The target is a cell division protein from Spirochaetota.

Target sequence: MNKHAGNRKVRTVFGRETHFTGTLKFKESLQINGRFDGIINSSGFLMVETGAVVNADIKTDTLVVAGTIKGDVYAAERLELLHGGKIIGNIRCLYLIAADSTSIQGRCDMIKDAADIDVFSLPLDQLKKSVNRVD

Starting nanobody, numbered sequentially along the chain: QVQLVESGGGLVQPGGSLRLSCVASGFSVRDYLMNWFRQAPGKEREFVAGVTAPRGIPYYADSVKGRFTVSRDDAKNTVYLQMNSLKPEDTGVYYCKREKSSSDGSLWGQGTQVTVSS

Computed backbone of the complex, before any changes:
Amino acid sequence: MNKHAGNRKVRTVFGRETHFTGTLKFKESLQINGRFDGIINSSGFLMVETGAVVNADIKTDTLVVAGTIKGDVYAAERLELLHGGKIIGNIRCLYLIAADSTSIQGRCDMIKDAADIDVFSLPLDQLKKSVNRVD
Amino acid sequence: QVQLVESGGGLVQPGGSLRLSCVASGFSVRDYLMNWFRQAPGKEREFVAGVTAPRGIPYYADSVKGRFTVSRDDAKNTVYLQMNSLKPEDTGVYYCKREKSSSDGSLWGQGTQVTVSS
């Protein structure tokens, strides 16, 4: 069996069977494979894995989403929506990368420069349309 | 000009292995979400595996977890797909994709054929 602990890119993982409720604060990295309800306030990296369900308002620097988030998201540096990723709520982020078959139901605002707000209509329009497929 | 070129496909027996390469030109693979898709005859393209920017975290479709490994070599500007324990249902054309961002549109390679047959 290969050892992955020394090469892990995410240091803490909440397993698929977990269901945590509360306020979560961290500065490094976390991967959620299960269910979480509440508030996440981080200056680090958060990954929401396929099958995970996070009902929370989220502040973090980097967010990677393959599962489902219900709540508002502030990603100070980067938001990545992986294949199948879904966010129901408003998003504020510096950079957005999104795979096909992802969905956002809510407003998406880019942080870096308020004067650039209108340059994102094409990719975000596709993301907004994909929300209808999720229903 | 930006480009993705896949290679490494071929004919292999069930249980065999192949390693696909996706060489990128005109941009750094580290900065984008890089995905592999495949398309079997008569079917739509389906997601296989991908690697995140810039941390390079791999993620997989359920049908390939434990058998396939995606990786990225930033120095060679290349994304790899190591395919082990291949099954006939893995047959198809495998495509590398750079996903869209707030700055850039998406980009597809031309694909490489993988055939798993006895």
């Amino acid at each position: 069996m290969n050892k992955h602990a020394g090469n892990r890119k995410v240091r803490t993982v909440f397993g698929r069977e977990t269901h945590f409720t509360g306020t979560l604060k961290f500065k490094e990295s976390l991967q959620i494979n299960g269910r979480f309800d509440g508030i996440i306030n981080s200056s680090g990296f958060l990954m929401v894995e396929t099958g995970a369900v996070v009902n929370a308002d989220i502040k973090t620097d980097t967010l990677v989403v393959a599962g489902t988030i219900k709540g508002d998201v502030y990603a100070a540096e980067r938001l990545e929506l992986l294949h199948g990723g879904k966010i129901i709520g408003n998003i504020r982020c510096l950079y957005l990368i999104a795979a096909d078959s992802t969905s956002i139901q809510g407003r998406c605002d880019m942080i870096k420069d308020a004067a650039d707000i209108d340059v994102f209509s094409l990719p975000l329009d596709q993301l907004k349309k994909s929300v209808n497929r999720v229903d | 000009q930006v480009q993705l070129v896949e290679s490494g496909g071929g004919l292999v027996q069930p249980g065999g292995s192949l390693r696909l390469s996706c060489v990128a030109s005109g941009f750094s693979v580290r900065d984008y979400l890089m995905n592999w898709f495949r398309q079997a005859p008569g079917k739509e393209r389906e997601f296989v595996a991908g690697v995140t920017a810039p941390r390079g975290i791999p993620y997989y479709a359920d049908s390939v977890k434990g058998r396939f490994t995606v990786s990225r070599d930033d120095a060679k500007n290349t994304v790899y797909l190591q395919m082990n324990s291949l099954k006939p249902e893995d047959t198809g054309v495998y495509y590398c994709k750079r996903e869209k961002s707030s700055s850039d549109g998406s980009l597809w390679g031309q694909g490489t054929q993988v055939t798993v047959s006895s």

All structures and binding outcomes here are computed, and none has been tested by experiment.

The first mutant combines R55→Y in CDR2 with S101→E in CDR3, and is predicted to weaken binding severely. In the starting design, R55 hydrogen-bonds to the backbone of target K9 and rests against target F45, while S101 touches target I97. The mutant cannot be placed reliably on the target, so its own contacts are unknown.

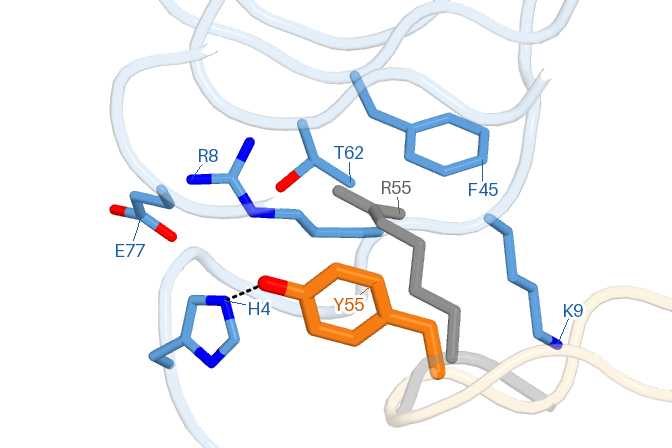
R55→Y near target R8, K9 and F45, with the old side chain gray, the new one orange and target residues blue. In every panel, a dashed line is a polar contact in that particular model; the text counts only contacts that most of the models share.

With I57→Y and E99→Y, the modelled interface deteriorates sharply. I57 in CDR2 lies against target K9, F45 and M47, and E99 in CDR3 meets target A99, close to the like-charged target D100. Tyrosine may be too bulky at either site, but no dependable model of the complex emerges.

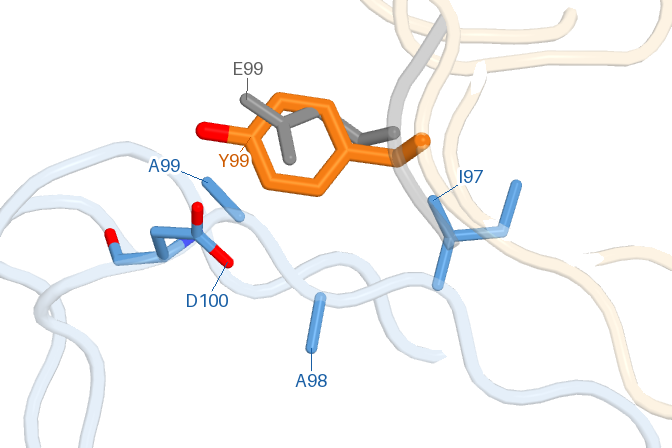
E99→Y, overlaid on the earlier design's pose, with target I97, A98, A99 and D100.

Pairing R55→N with S102→A is expected to hurt badly. Asparagine lacks arginine's reach, and alanine lacks the hydroxyl through which S102 bonds to the backbone of target L96. The binding arrangement becomes uncertain, and the two effects cannot be separated.

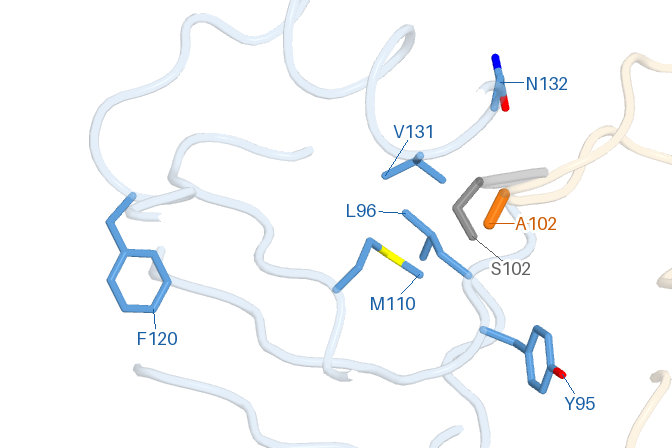
S102→A near target Y95, L96 and M110.

N35→W and R55→I together are predicted to be highly damaging. The CDR1 residue N35 only grazes target A99, and tryptophan needs far more room. Isoleucine cannot offer the side-chain hydrogen bond of R55. Without a credible docked structure, either could be responsible.

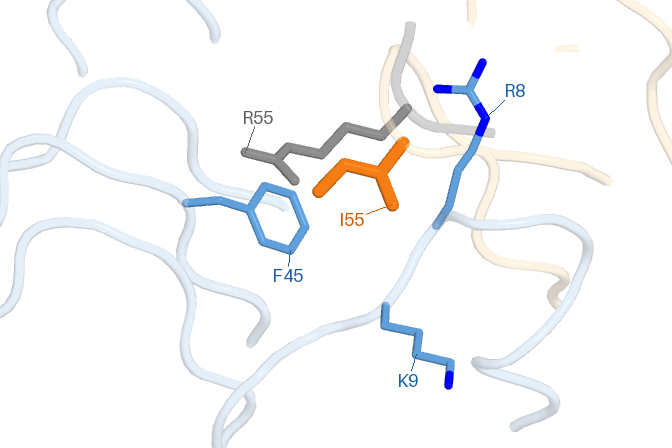
R55→I beside target R8, K9 and F45.

A mutant carrying T52→R and K97→R is expected to reduce affinity greatly. T52 in CDR2 sits against the hydrophobic target L82, a plausibly poor setting for a long, charged side chain. K97 in CDR3 forms a salt bridge with target D100. Arginine keeps that positive charge, but the mutant finds no well-defined position, so the starting design remains the incumbent.

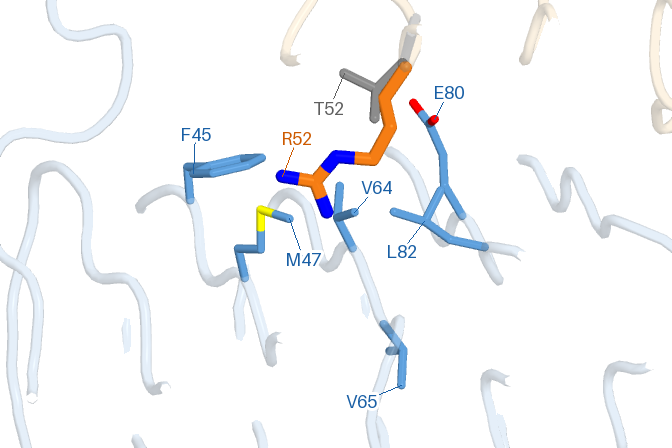
T52→R, overlaid on the earlier design's pose, with target F45, M47, E80 and L82.

When D31→E in CDR1 accompanies S103→R in CDR3, the modelled interface improves. D31 only brushes target R78 and I97, whereas the longer glutamate makes a salt bridge with target R78. S103 has no persistent partner, but arginine lies against target Y95. The binder's S102 also gains contact with target L96 and M110. Either change may contribute, and both enter the new incumbent.

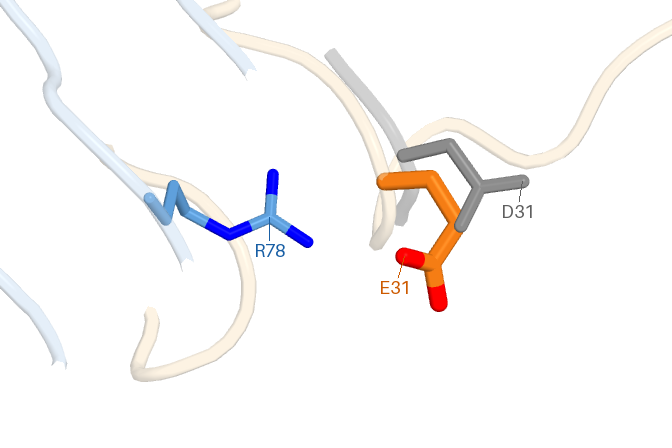
D31→E beside target R78.

Introducing S101→I and R103→V is predicted to weaken binding drastically. In the incumbent, S101 hydrogen-bonds to target Y95 and touches both that ring and target I97, while R103 also leans on the ring. The branched replacements give up the hydroxyl and the long reach, and the mutant has no trustworthy placement.

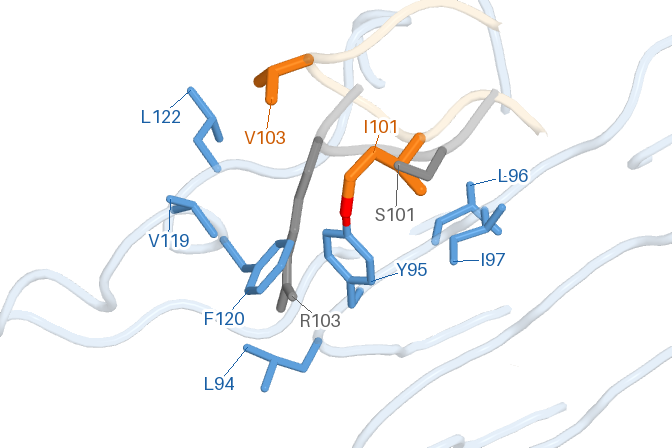
S101→I and R103→V near target L94, Y95, L96 and I97.

The CDR2 changes R55→E and Y59→R are expected to enhance affinity. Position 55 gives up hydrogen bonds to the backbone of target R8 and K9, keeps its contact with target F45, and now forms a salt bridge with target R78. R59 preserves the tyrosine's contact with target L82 while adding contact with target M47, a salt bridge to target E49 and a hydrogen bond to target T50.

Elsewhere, the binder's E31 trades its bridge to target R78 for a backbone hydrogen bond to target Y95, and S101 loses its hydrogen bond to that tyrosine. Better charge matching probably explains the net gain, though neither change is tested alone. This mutant becomes the incumbent.

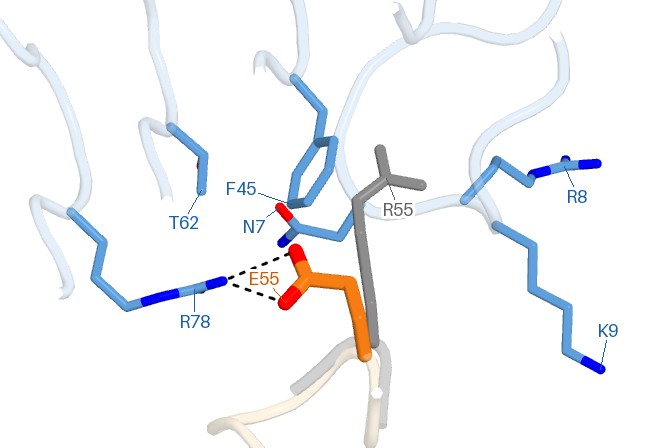
R55→E among target R8, K9, F45 and R78.

L33→H with S101→D is expected to hurt considerably. L33 in CDR1 nestles against target L82, I97 and A99, and S101 adjoins target Y95 and I97. Histidine and aspartate may be too polar for these largely hydrophobic surroundings, although the modelled complex is too uncertain to show it.

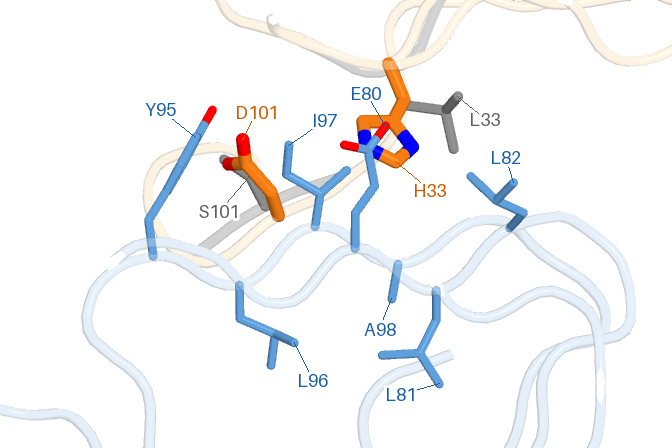
L33→H and S101→D, overlaid on the earlier design's pose, with target L82, Y95 and I97.

The single CDR1 change Y32→N is predicted to be tolerated, with essentially no gain or loss. Both side chains only skim target Y95 and I97, which suggests that the ring contributes little directly. The incumbent keeps its tyrosine.

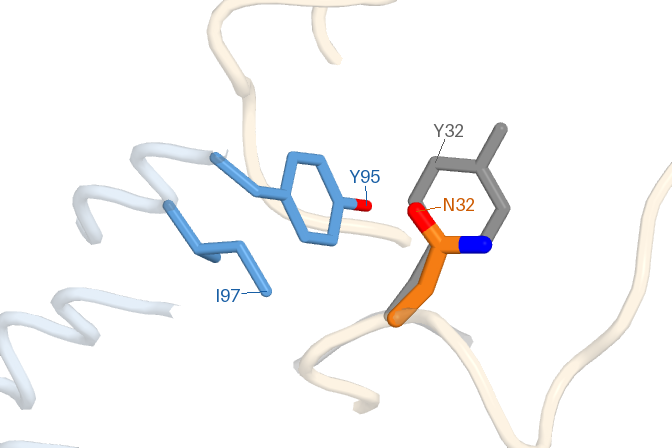
Y32→N beside target Y95 and I97.

On its own, S101→R is expected to reduce affinity. Arginine touches target Y95 and I97 just as serine does, but neighboring interactions suffer. The binder's E31 loses its hydrogen bond to target Y95, A53 its contact with target R78, and K100 a hydrogen bond to the backbone of target A98. The larger side chain apparently disturbs how the loops sit.

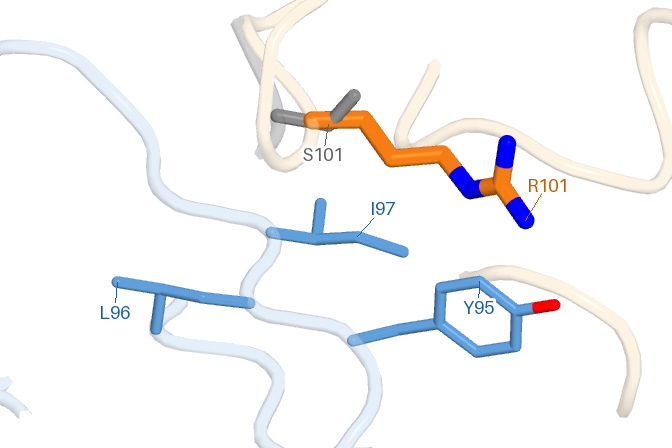
S101→R near target Y95, L96 and I97.

P54→F in CDR2 is predicted to strengthen binding. Proline touches only target R78, while phenylalanine also reaches target Y95. An aromatic ring suits both an arginine and a tyrosine as neighbors, and this seems to outweigh the contacts lost between A53 and target R78 and between R59 and target M47. F54 joins the incumbent.

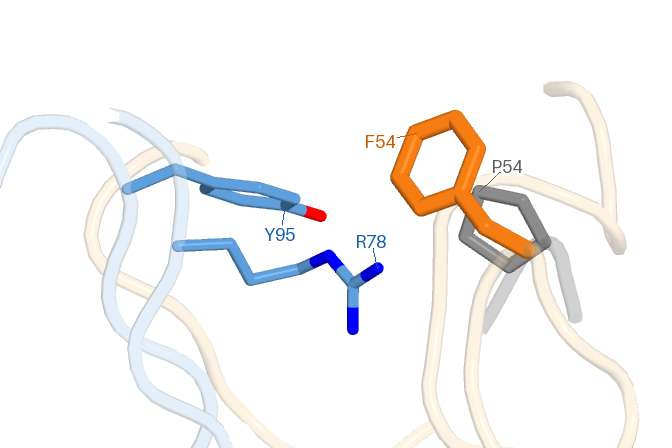
P54→F with target R78 and Y95.

The combination of L33→W and S102→D is predicted to be very damaging. Tryptophan keeps the leucine's contact with target L82 but exchanges target I97 for target H83. D102 retains the hydrogen bonds to target L96 and adds contact with target Y95, yet places a charge against hydrophobic target L96 and M110. Poorer fit at 33 or a sheltered charge at 102 could account for the decline.

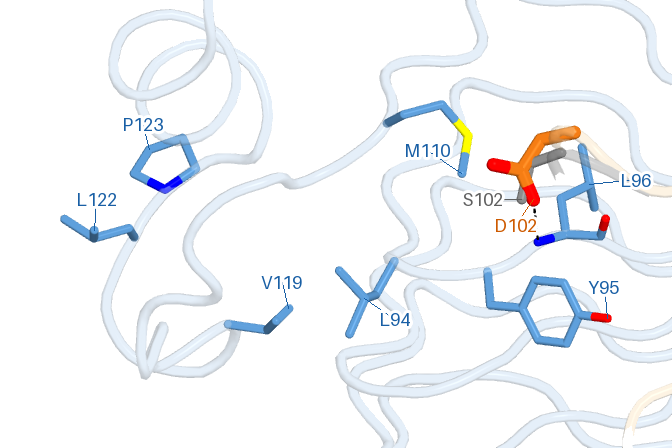
S102→D near target Y95, L96 and M110.

The modelled interface deteriorates with N35→H and A53→T. Position 35 still scarcely reaches target A99. In CDR2, T53 keeps the alanine's backbone hydrogen bond to target E80, adds side-chain bonds to target R78 and E80, and touches target I97. However, the binder's F54 loses contact with target Y95. That loss may matter, but the contacts do not clearly explain the outcome.

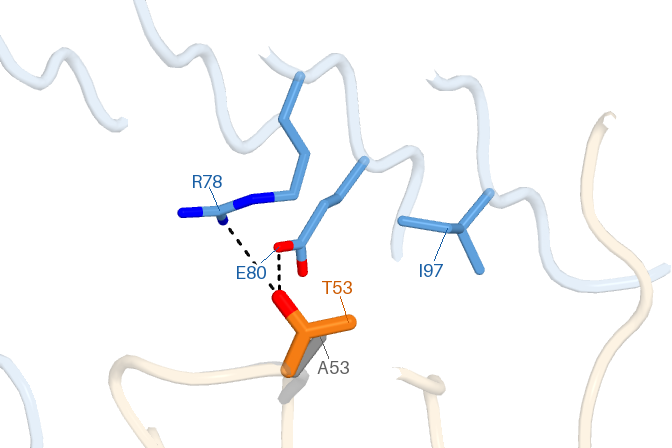
A53→T among target R78, E80 and I97.

Combining the reversion E55→R with S102→A is expected to reduce affinity steeply. R55 bonds to the backbone of target R8 but forfeits the salt bridge to target R78. A102 keeps its main-chain pairing with target L96, while the hydroxyl's bond and the packing against that leucine disappear. The binder's K100 also loses a hydrogen bond to target A98. Both loops thus give up polar interactions, and either loss may dominate.

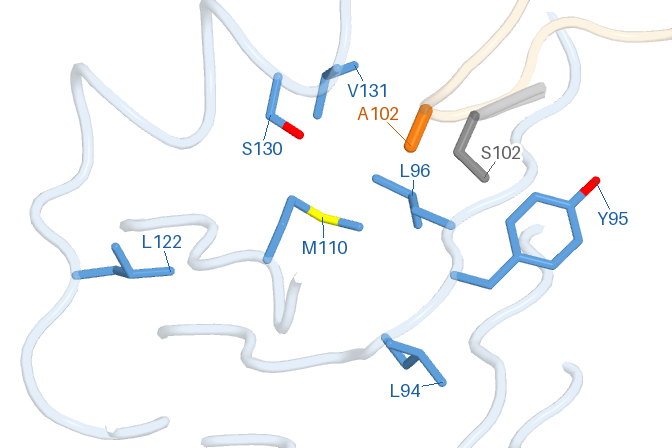
S102→A beside target Y95, L96 and M110.

Y32→F together with E99→L is predicted to weaken binding. Position 32 stays peripheral. Leucine maintains contact with target A99 and removes the like-charge pairing with target D100, which might seem helpful. Yet the adjacent binder residue K100 loses its salt bridge to target D100, along with packing and a hydrogen bond at target A98. E99 may help position that lysine, though the change is not isolated.

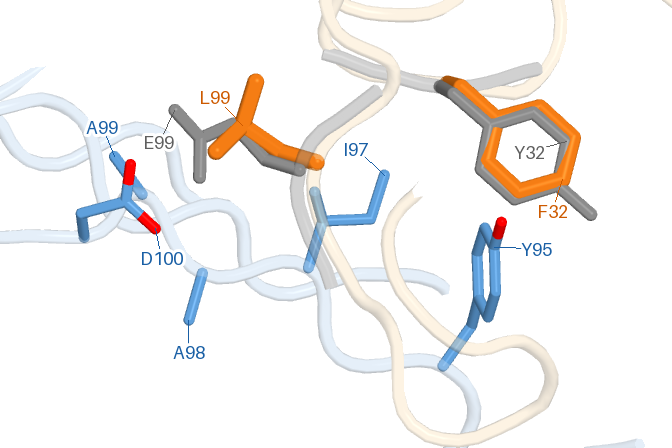
E99→L and Y32→F near target Y95, I97, A99 and D100.

The best design overall carries D31→E, P54→F, R55→E, Y59→R and S103→R. Its interface is modelled with confidence, and it is predicted to bind far better than the starting nanobody.

Final sequence: QVQLVESGGGLVQPGGSLRLSCVASGFSVREYLMNWFRQAPGKEREFVAGVTAFEGIPRYADSVKGRFTVSRDDAKNTVYLQMNSLKPEDTGVYYCKREKSSRDGSLWGQGTQVTVSS

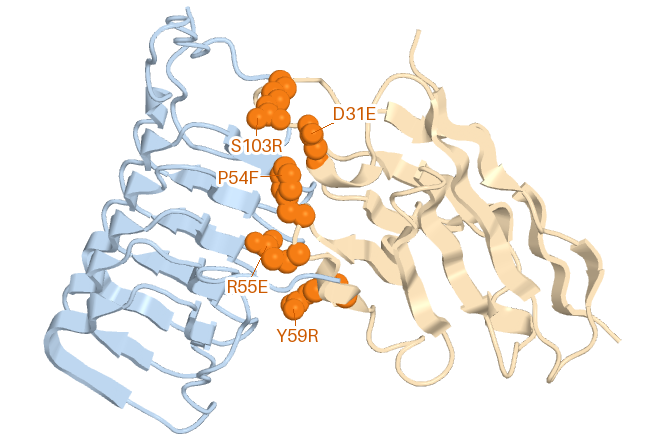
The final complex, with the target pale blue, the binder pale orange and side chains that differ from the start as orange spheres.

For this target, the predictions favor a CDR3 that pairs its backbone with target L96 and A98. They favor small serines at binder positions 101 and 102, the latter bonding through its hydroxyl, and lysines at 97 and 100 facing target D100, with E99 retained between them. In CDR2, the preferred pattern is an aromatic residue at 54 against target R78 and Y95, an acid at 55 for target R78, and arginine at 59 for target E49 and T50. E31 and R103, introduced together, also engage target Y95. Compact side chains supply the central packing, with L33 and T52 on target L82 and I57 on target F45.

The predictions argue against enlarging position 101, and more tentatively, since these changes come in pairs, against bulk at 33, 35, 52, 53 and 57 or replacing S102. Extra contacts or the removal of an apparent charge clash are not enough when neighboring interactions are lost.